Client: The target is an antibiotic biosynthesis monooxygenase from Alphaproteobacteria, with this sequence: MSKHALFLHHRTKPGARDAVQQVWQKHMQPAIEANEGHEVYVYSFGIGPDTICAFQVYGSAEDANAFLKIPAYLAYELEVAPLLDGPPHVEVLRPQWIKGKSFAQPGPVKL

The starting binder is a nanobody: QVQLVESGGGLVQAGGSLKVSCAASGRTSDILSTAWFRQAPGKEREFVSGILARWSLKYADSVKGRFTISRDNTKNTVSLQMDSLKPEDTAVYYCAATGEVPMDISPPEDYDYWGQGTQVTVSS

Here is the predicted structure of the unmutated complex.
Amino acid sequence: MSKHALFLHHRTKPGARDAVQQVWQKHMQPAIEANEGHEVYVYSFGIGPDTICAFQVYGSAEDANAFLKIPAYLAYELEVAPLLDGPPHVEVLRPQWIKGKSFAQPGPVKL
Amino acid sequence: QVQLVESGGGLVQAGGSLKVSCAASGRTSDILSTAWFRQAPGKEREFVSGILARWSLKYADSVKGRFTISRDNTKNTVSLQMDSLKPEDTAVYYCAATGEVPMDISPPEDYDYWGQGTQVTVSS
Repeated sequence: MSKHALFLHHRTKPGARDAVQQVWQKHMQPAIEANEGHEVYVYSFGIGPDTICAFQVYGSAEDANAFLKIPAYLAYELEVAPLLDGPPHVEVLRPQWIKGKSFAQPGPVKL
Repeated sequence: QVQLVESGGGLVQAGGSLKVSCAASGRTSDILSTAWFRQAPGKEREFVSGILARWSLKYADSVKGRFTISRDNTKNTVSLQMDSLKPEDTAVYYCAATGEVPMDISPPEDYDYWGQGTQVTVSS
């Protein structure tokens, strides 16, 4: 099976980035934590004030298809839309090489 | 279990604009990708534009810069704004949907659900 990756780039309305993160924490963070189909998830603020990137790796295309259909994802999409400056940019990717460290558990980046 | 209904076709002069819409009903949460295809007389159906993997906007080279695809999730509607229309854009425009994530532009056989089509005619 090929691993399947998504790269998402969100542009938020001015001043809305923390609110977007709160919507993500409400709907997406618990679903991602529970989802065995995710092998990697990195939620990042851009250096500028109005951008967010999310990079994800799934074990397969089927795992990605399944996650994109869950109720939490649909709820996130509806609630976050008025806080965004247009639709997110999304790339669908086929990973060719991966390096990473083991983490004990998912969580916020310390300090 | 998903139904697609197109609307908004019609007759327009070259250089004009038209908006076609695709309303989805039924189990719309099963849809991951929605695309517009078109078929001119005597030709195969061809990809025009799509929203793939829920958000990835794609356009055929022949329509880039002239057509804009958009989605309204509160109405379960995908629309195609067609500007700077040419006689070569004359075709039946079809809405299609699938529950799969294509890696790129997909042939018509990859789509599970189809509308009945709406005619767009661009006169000289």

Where is the site?

Consultant: It spans a helical surface of the target, including Asn65, Leu68, Lys69, Tyr73, Leu74 and Glu77, a loop carrying Leu84, Pro87 and Pro88, and strand residues such as His89, Val90, Val92 and Leu93. Numbering runs sequentially along each chain, with no antibody scheme. Nothing here is assayed; all structures and effects on binding are model predictions.

Client: The first candidate makes p.Ser29Arg in the binder's CDR1 and p.Gly99Glu in CDR3. The starting design has no reliable placement, so neither old residue has known contacts. What happens?

Consultant: The predicted effect is large and positive, and this becomes the running best. Glu99 forms a salt bridge and a backbone hydrogen bond with target Lys69, while Arg29 has no consistent partner. The changes arrive together, so neither can take the credit alone.

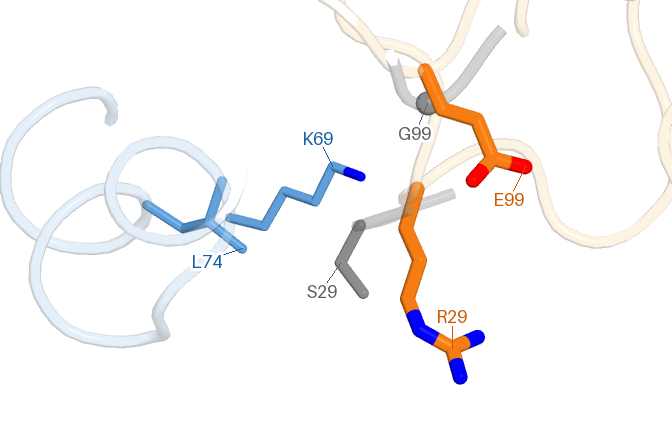
The changes p.Gly99Glu and p.Ser29Arg near target Lys69 and Leu74, with old side chains gray, new ones orange and target residues blue. The close-ups each come from a single predicted structure, whose polar contacts are dashed; the text counts only contacts that most of the models share.

Client: Next come p.Asp30Gly, p.Leu32Ile and p.Pro102Arg. In CDR1, Asp30 grazes target Lys69 and Leu32 rests on target Asn65, Leu68 and Lys69. In CDR3, Pro102 brushes target Val92.

Consultant: The set is predicted to be strongly deleterious and is dropped. No trustworthy pose remains. Isoleucine branches closer to the backbone than leucine and may fit the helix poorly, but either other change could be responsible.

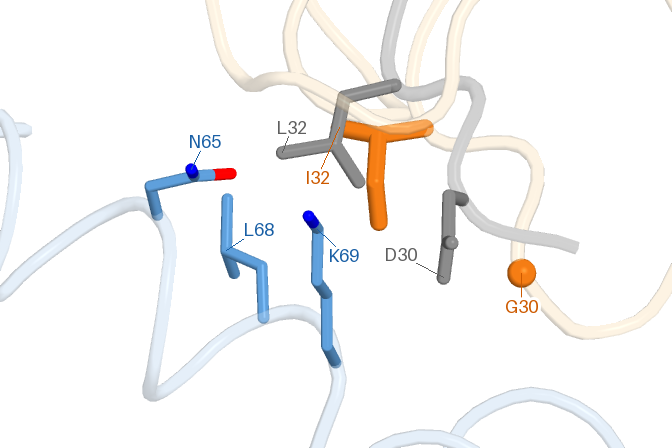
The changes p.Leu32Ile and p.Asp30Gly beside target Asn65, Leu68 and Lys69.

Client: What about p.Asp30Tyr with p.Ser56Ala? Asp30 just reaches target Lys69. Ser56, in CDR2, lies against target His89 and Val90 and hydrogen-bonds to the Val90 backbone.

Consultant: That is computed to be highly unfavorable, and the binder's position becomes uncertain. Alanine lacks the hydroxyl that bonds to the strand, a plausible cause, although the bulky tyrosine may contribute.

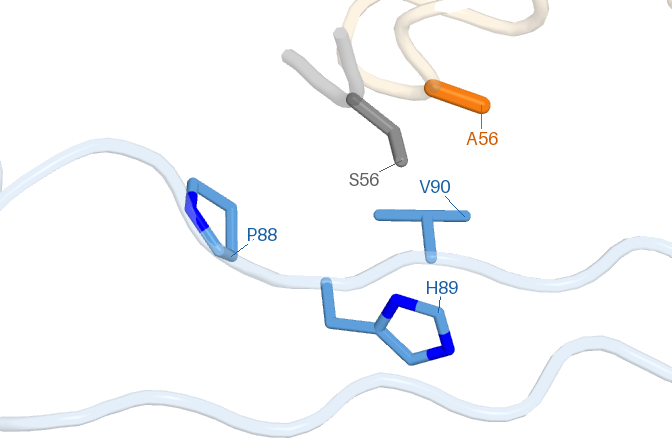
The change p.Ser56Ala beside target Pro88, His89 and Val90.

Client: And p.Leu52Arg with p.Ser56Thr, both in CDR2? Leu52 skims target Val90 and Val92, and Ser56 makes that strand hydrogen bond.

Consultant: The modelled interface deteriorates, so the running best stands. Arg52 hydrogen-bonds to the target's Val90 backbone, pairs with its Glu91 and leans on its Val92. Thr56 keeps the strand bond and the His89 contact, but no longer packs against Val90. Elsewhere, binder Trp55 gains target Pro87 and binder Glu100 loses target Asn65. The added contacts apparently do not repay the cost of fitting larger side chains.

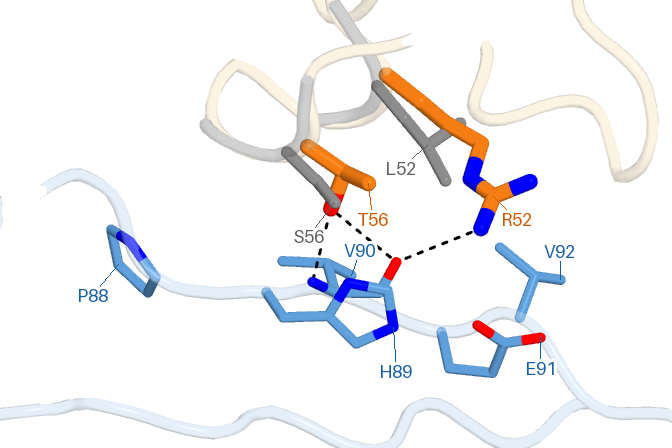
The changes p.Ser56Thr and p.Leu52Arg along target His89, Val90, Glu91 and Val92.

Client: Consider p.Leu52Phe, p.Trp55Asn and p.Val101Gln. Leu52 only skims the strand. Trp55, in CDR2, hydrogen-bonds to target Tyr73 and Glu77 and packs against Glu77, Leu84 and Pro88. Val101, in CDR3, has a backbone hydrogen bond to target Asn65.

Consultant: The predicted effect is strongly negative, with no dependable pose. Asparagine can hydrogen-bond but cannot cover the surface an indole ring does. That is a likely cost, though it is not isolated here.

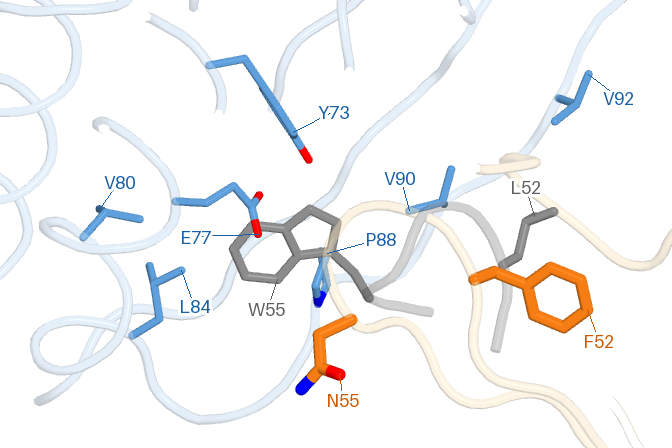
The changes p.Trp55Asn and p.Leu52Phe among target Tyr73, Glu77, Leu84, Pro88 and Val92.

Client: How about p.Trp55Phe at that same spot between helix and loop, plus p.Glu99Arg, where the glutamate pairs with target Lys69?

Consultant: The modelled interface deteriorates sharply, and the binder cannot be placed with confidence. Phenylalanine is aromatic but smaller and has no ring NH to donate a hydrogen bond. Aromatic character alone may be insufficient, though Arg99 clouds that inference.

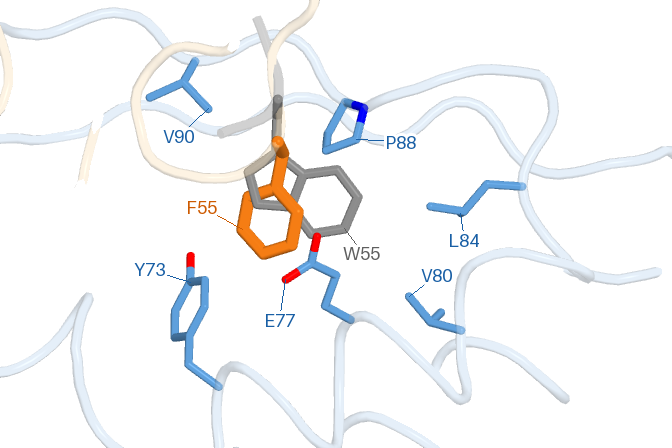
The change p.Trp55Phe among target Tyr73, Glu77, Leu84 and Pro88.

Client: What does p.Asp30Glu do alone? The aspartate makes only glancing contact with target Lys69.

Consultant: It is computed to be unfavorable and is not kept. The longer Glu30 forms a salt bridge with Lys69, binder Glu99 loses its own, and binder Val101 gains contact with target Val92. The lysine essentially swaps partners, and the contacts do not explain the decline.

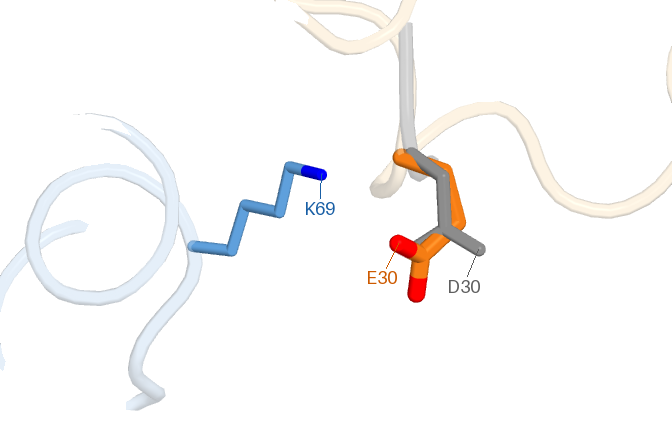
The change p.Asp30Glu beside target Lys69.

Client: Take p.Leu32Phe, p.Trp55Thr and p.Ser56Gly. Leu32 sits on the target helix, Trp55 spans target Glu77 to Pro88, and Ser56 bonds to target Val90.

Consultant: Together they are predicted to be severely deleterious, leaving no credible pose. The indole and the serine side chain both disappear while a bulkier ring faces the helix, so three contact points may be disturbed at once.

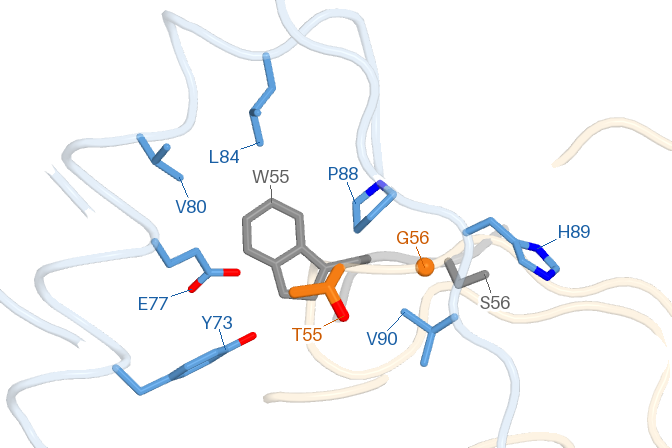
The changes p.Trp55Thr and p.Ser56Gly near target Tyr73, Glu77, Pro88, His89 and Val90.

Client: Now p.Lys58His, p.Thr98Val and p.Asp110Asn. Lys58, in CDR2, hydrogen-bonds to the backbone of target Val90. The other two, in CDR3, have no lasting target contact.

Consultant: The modelled interface improves, and all three enter the running best. His58 only brushes Val90, and Val98 and Asn110 still lack steady partners. Binder Trp55 adds packing against target Pro87 and Val90, while the salt bridge from binder Glu99 to target Lys69 goes. Better seating of the tryptophan may explain the gain, but no single change can be credited.

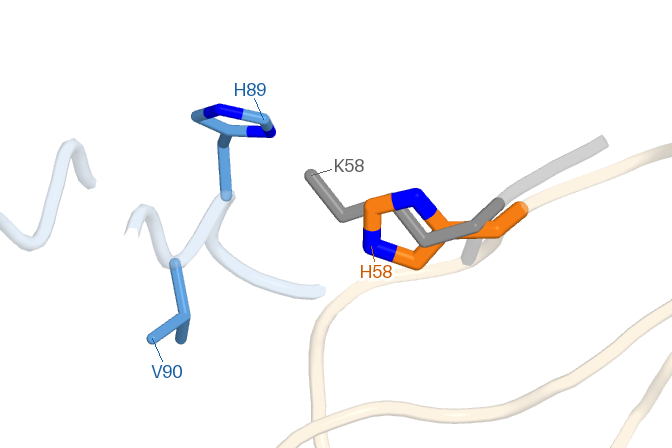
The change p.Lys58His beside target His89 and Val90.

Client: What of the charge reversal p.Glu99Lys? Glu99 now holds target Lys69 through a backbone hydrogen bond.

Consultant: It is predicted to be neutral, so Glu99 stays. Lys99 makes the same bond. A main-chain contact needs no particular charge, which probably explains the tolerance.

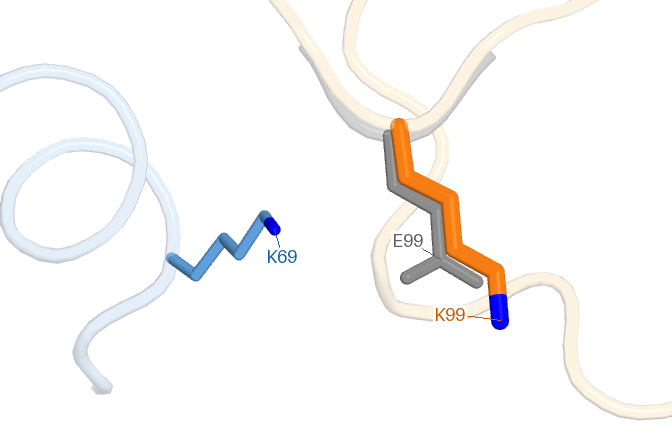
The change p.Glu99Lys beside target Lys69.

Client: Then p.Arg54Glu with p.Ser56Leu. Arg54, in CDR2, lies against target Glu77, forms a salt bridge with it and hydrogen-bonds to the target's Leu68 backbone. Ser56 now bonds to both target His89 and Val90.

Consultant: The predicted effect is large and negative, and no reliable pose emerges. A glutamate would probably repel Glu77, and leucine cannot make the serine's side-chain hydrogen bonds. Either could suffice.

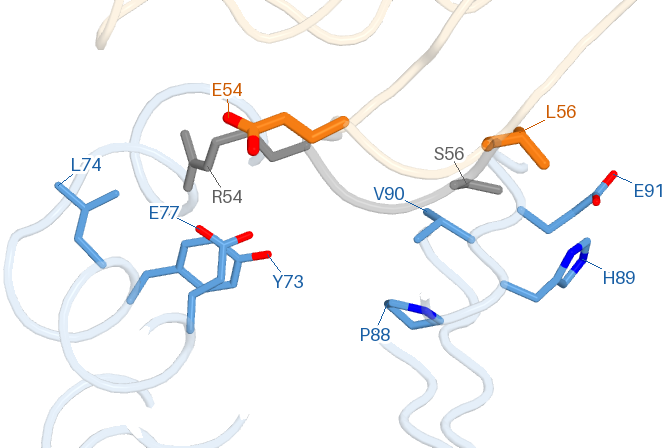
The changes p.Ser56Leu and p.Arg54Glu near target Tyr73, Glu77, His89 and Val90.

Client: How do p.Leu32Glu and p.Met103Phe fare? Leu32 covers target Asn65, Leu68 and Lys69, and Met103, in CDR3, rests on target Val92.

Consultant: They are computed to be very unfavorable, with the docking left uncertain. Burying a carboxylate against Leu68 could be costly, and a rigid ring may not fit where flexible methionine does.

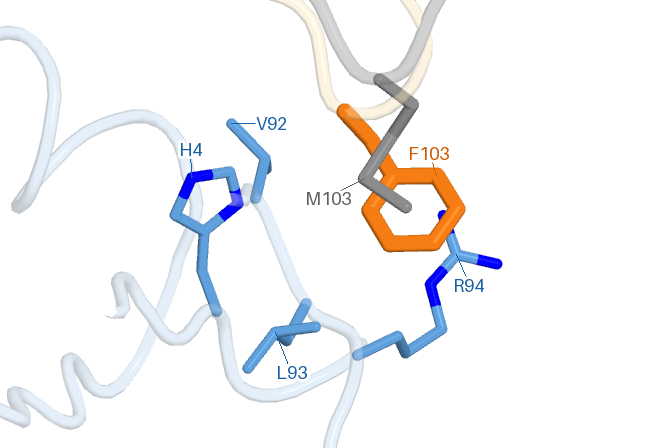
The change p.Met103Phe near target His4, Val92, Leu93 and Arg94.

Client: And p.Leu32Lys, p.Val101Ser and p.Pro102Leu? Leu32 has those same helix contacts, Val101 bonds through its backbone to target Asn65, and Pro102 grazes target Val92.

Consultant: The modelled interface deteriorates greatly, and new contacts cannot be trusted. Lysine would put a positive charge near target Lys69. Every replacement of Leu32 so far fits a preference for leucine's shape and nonpolar surface, but each comes with other changes.

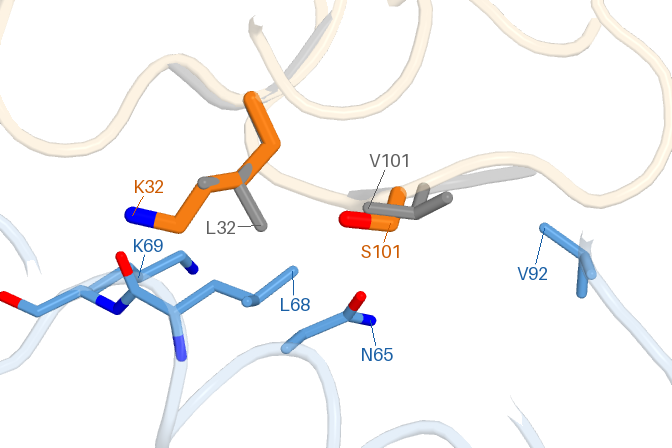
The changes p.Val101Ser and p.Leu32Lys, laid onto the earlier design's pose, near target Asn65, Leu68, Lys69 and Val92.

Client: What about p.Arg29Leu by itself? In the running best, Arg29 lies against target Leu74.

Consultant: It is predicted to be strongly deleterious, and the binder loses its defined placement. Leucine might seem a natural partner for Leu74, but arginine's reach or charge apparently matters. That packing contact does not explain so large an effect.

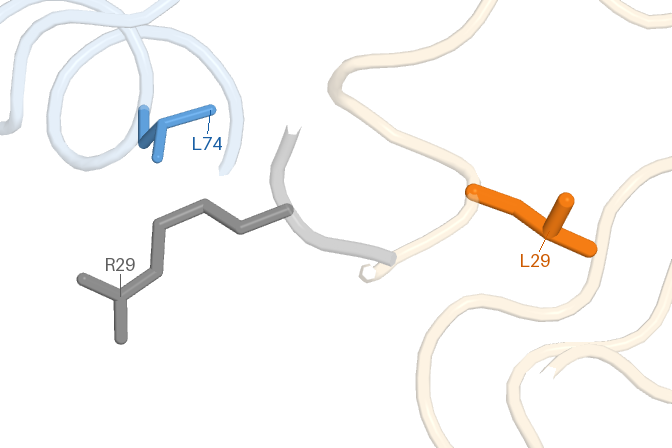
The change p.Arg29Leu, laid onto the earlier design's pose, beside target Leu74.

Client: Next are p.Leu52Met and p.Glu99Asn. Leu52 lightly touches target Val90 and Val92, and Glu99 has its backbone bond to target Lys69.

Consultant: The predicted effect is negative, so neither is kept. Asn99 preserves the bond, but Met52 has no stable contact. Binder Trp55 loses target Pro87, while binder Val101 gains target Val92. Since position 99 tolerates lysine, the methionine is the likelier cause, perhaps because Leu52 helps shape CDR2.

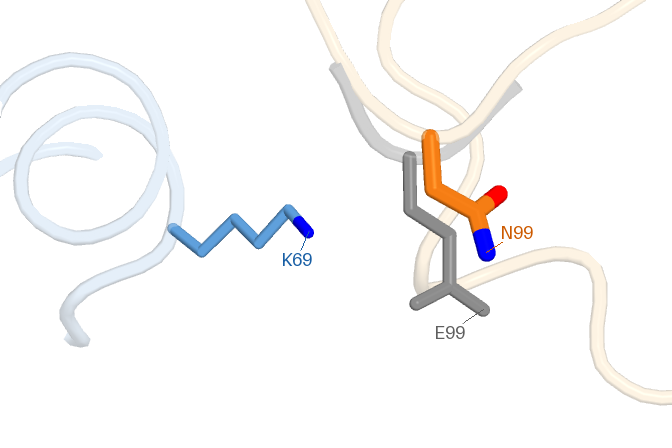
The change p.Glu99Asn beside target Lys69.

Client: Consider p.Arg54Tyr with p.Ser56Asn. Arg54 pairs with target Glu77, and Ser56 bonds to target His89 and Val90.

Consultant: That pair is computed to be highly unfavorable and yields no convincing pose. Both new residues can hydrogen-bond, but tyrosine cannot form the salt bridge, and asparagine may be too large for the serine's place.

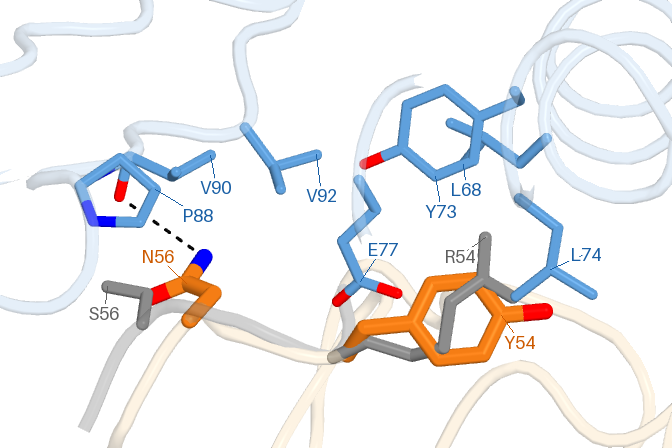
The changes p.Arg54Tyr and p.Ser56Asn near target Leu68, Tyr73, Glu77 and Val90.

Client: What follows from p.Asp30Thr, p.Leu52Thr and p.Glu99Arg? Asp30 now packs against target Lys69, Glu99 bonds to it, and Leu52 skims target Val90 and Val92.

Consultant: A large negative effect is predicted, with the pose unresolved. Removing both acids near Lys69 and adding an arginine might be too much, even though one charge reversal is tolerated. Losing Leu52 is another possible cause.

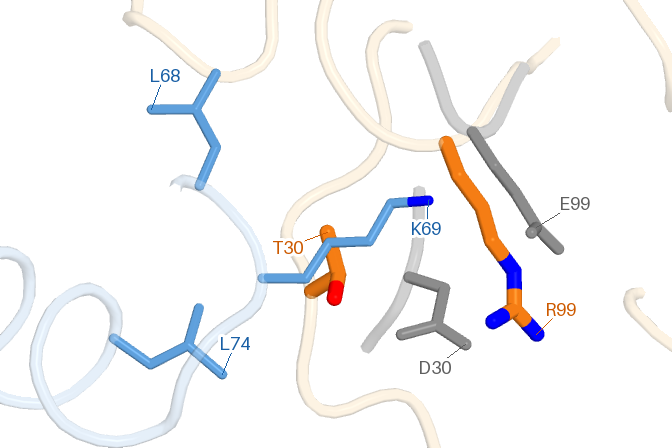
The changes p.Glu99Arg and p.Asp30Thr, laid onto the earlier design's pose, near target Leu68, Lys69 and Leu74.

Client: And p.Pro102Ile alone? The proline just reaches target Val92.

Consultant: It is predicted to be beneficial and joins the running best. Ile102 itself still only grazes Val92. Binder Arg54, Trp55 and Val101 gain packing against target Leu68, Tyr73 and Ala64, respectively. Arg54 loses its hydrogen bond to Leu68 and its packing against target Glu77, and Trp55 loses its hydrogen bond to Glu77. Releasing proline's backbone constraint may let the loops settle more snugly.

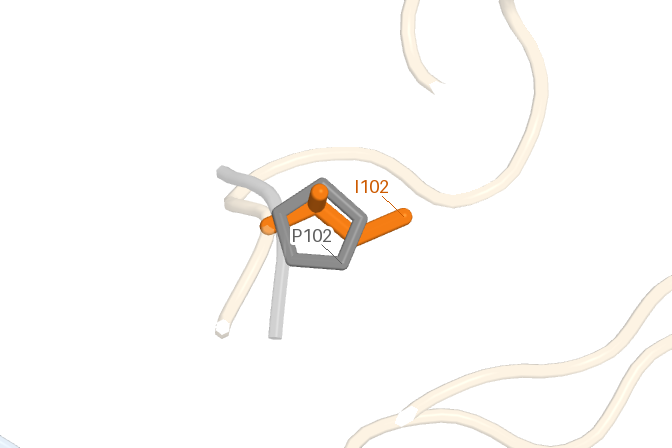
The change p.Pro102Ile, with no target residue close enough to be drawn.

Client: How does p.Arg29Leu fare on this background, where Arg29 still rests on target Leu74?

Consultant: Again it is computed to be strongly unfavorable, with no secure pose. The repeat strengthens the case for arginine over leucine here, although the reason remains unclear.

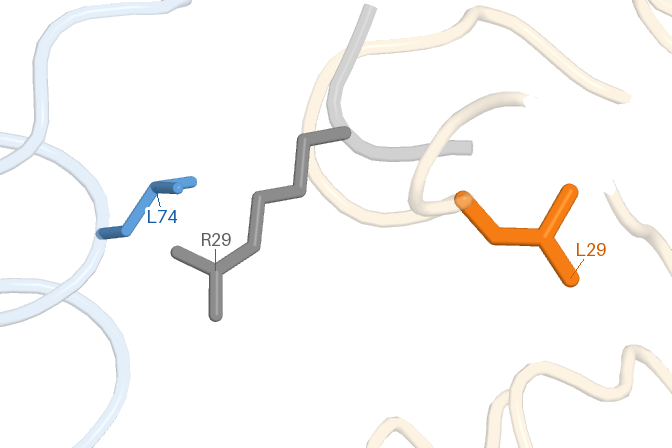
The change p.Arg29Leu, overlaid on the earlier design's pose, next to target Leu74.

Client: Which design is best overall?

Consultant: The one carrying p.Ser29Arg, p.Lys58His, p.Thr98Val, p.Gly99Glu, p.Pro102Ile and p.Asp110Asn. Its modelled interface is confident and improves greatly on the start. Its sequence is: QVQLVESGGGLVQAGGSLKVSCAASGRTRDILSTAWFRQAPGKEREFVSGILARWSLHYADSVKGRFTISRDNTKNTVSLQMDSLKPEDTAVYYCAAVEEVIMDISPPENYDYWGQGTQVTVSS

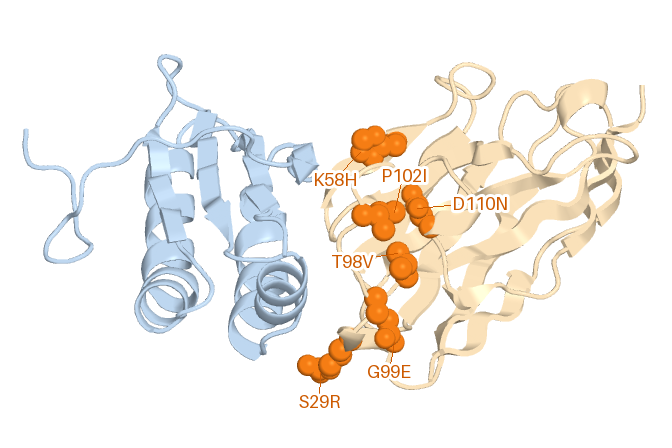
The whole final complex, with the target pale blue, the binder pale orange and side chains that differ from the start as orange spheres.

Client: So what does this target want from a binder?

Consultant: The predictions favor a CDR2 that bridges the target's helix and strand. That means a positive Arg54 against target Glu77, a large Trp55 that bonds to target Tyr73 and covers Pro87, Pro88 and Val90, and a small hydroxyl at Ser56 for target His89 and the Val90 backbone. In CDR1, they favor Arg29 by target Leu74 and nonpolar Leu32 on the helix. CDR3 supplies backbone bonds from positions 99 and 101 to target Lys69 and Asn65, lays Met103 on target Val92 and Leu93, and does better with isoleucine than proline at 102.

They argue against leucine at binder position 29 and glutamate at 30. They also discourage replacing Leu32, Leu52, Arg54, Trp55 or Ser56, though that evidence comes only from combined changes. A new salt bridge is no guarantee of better predicted binding: both later gains give up polar contacts and add packing.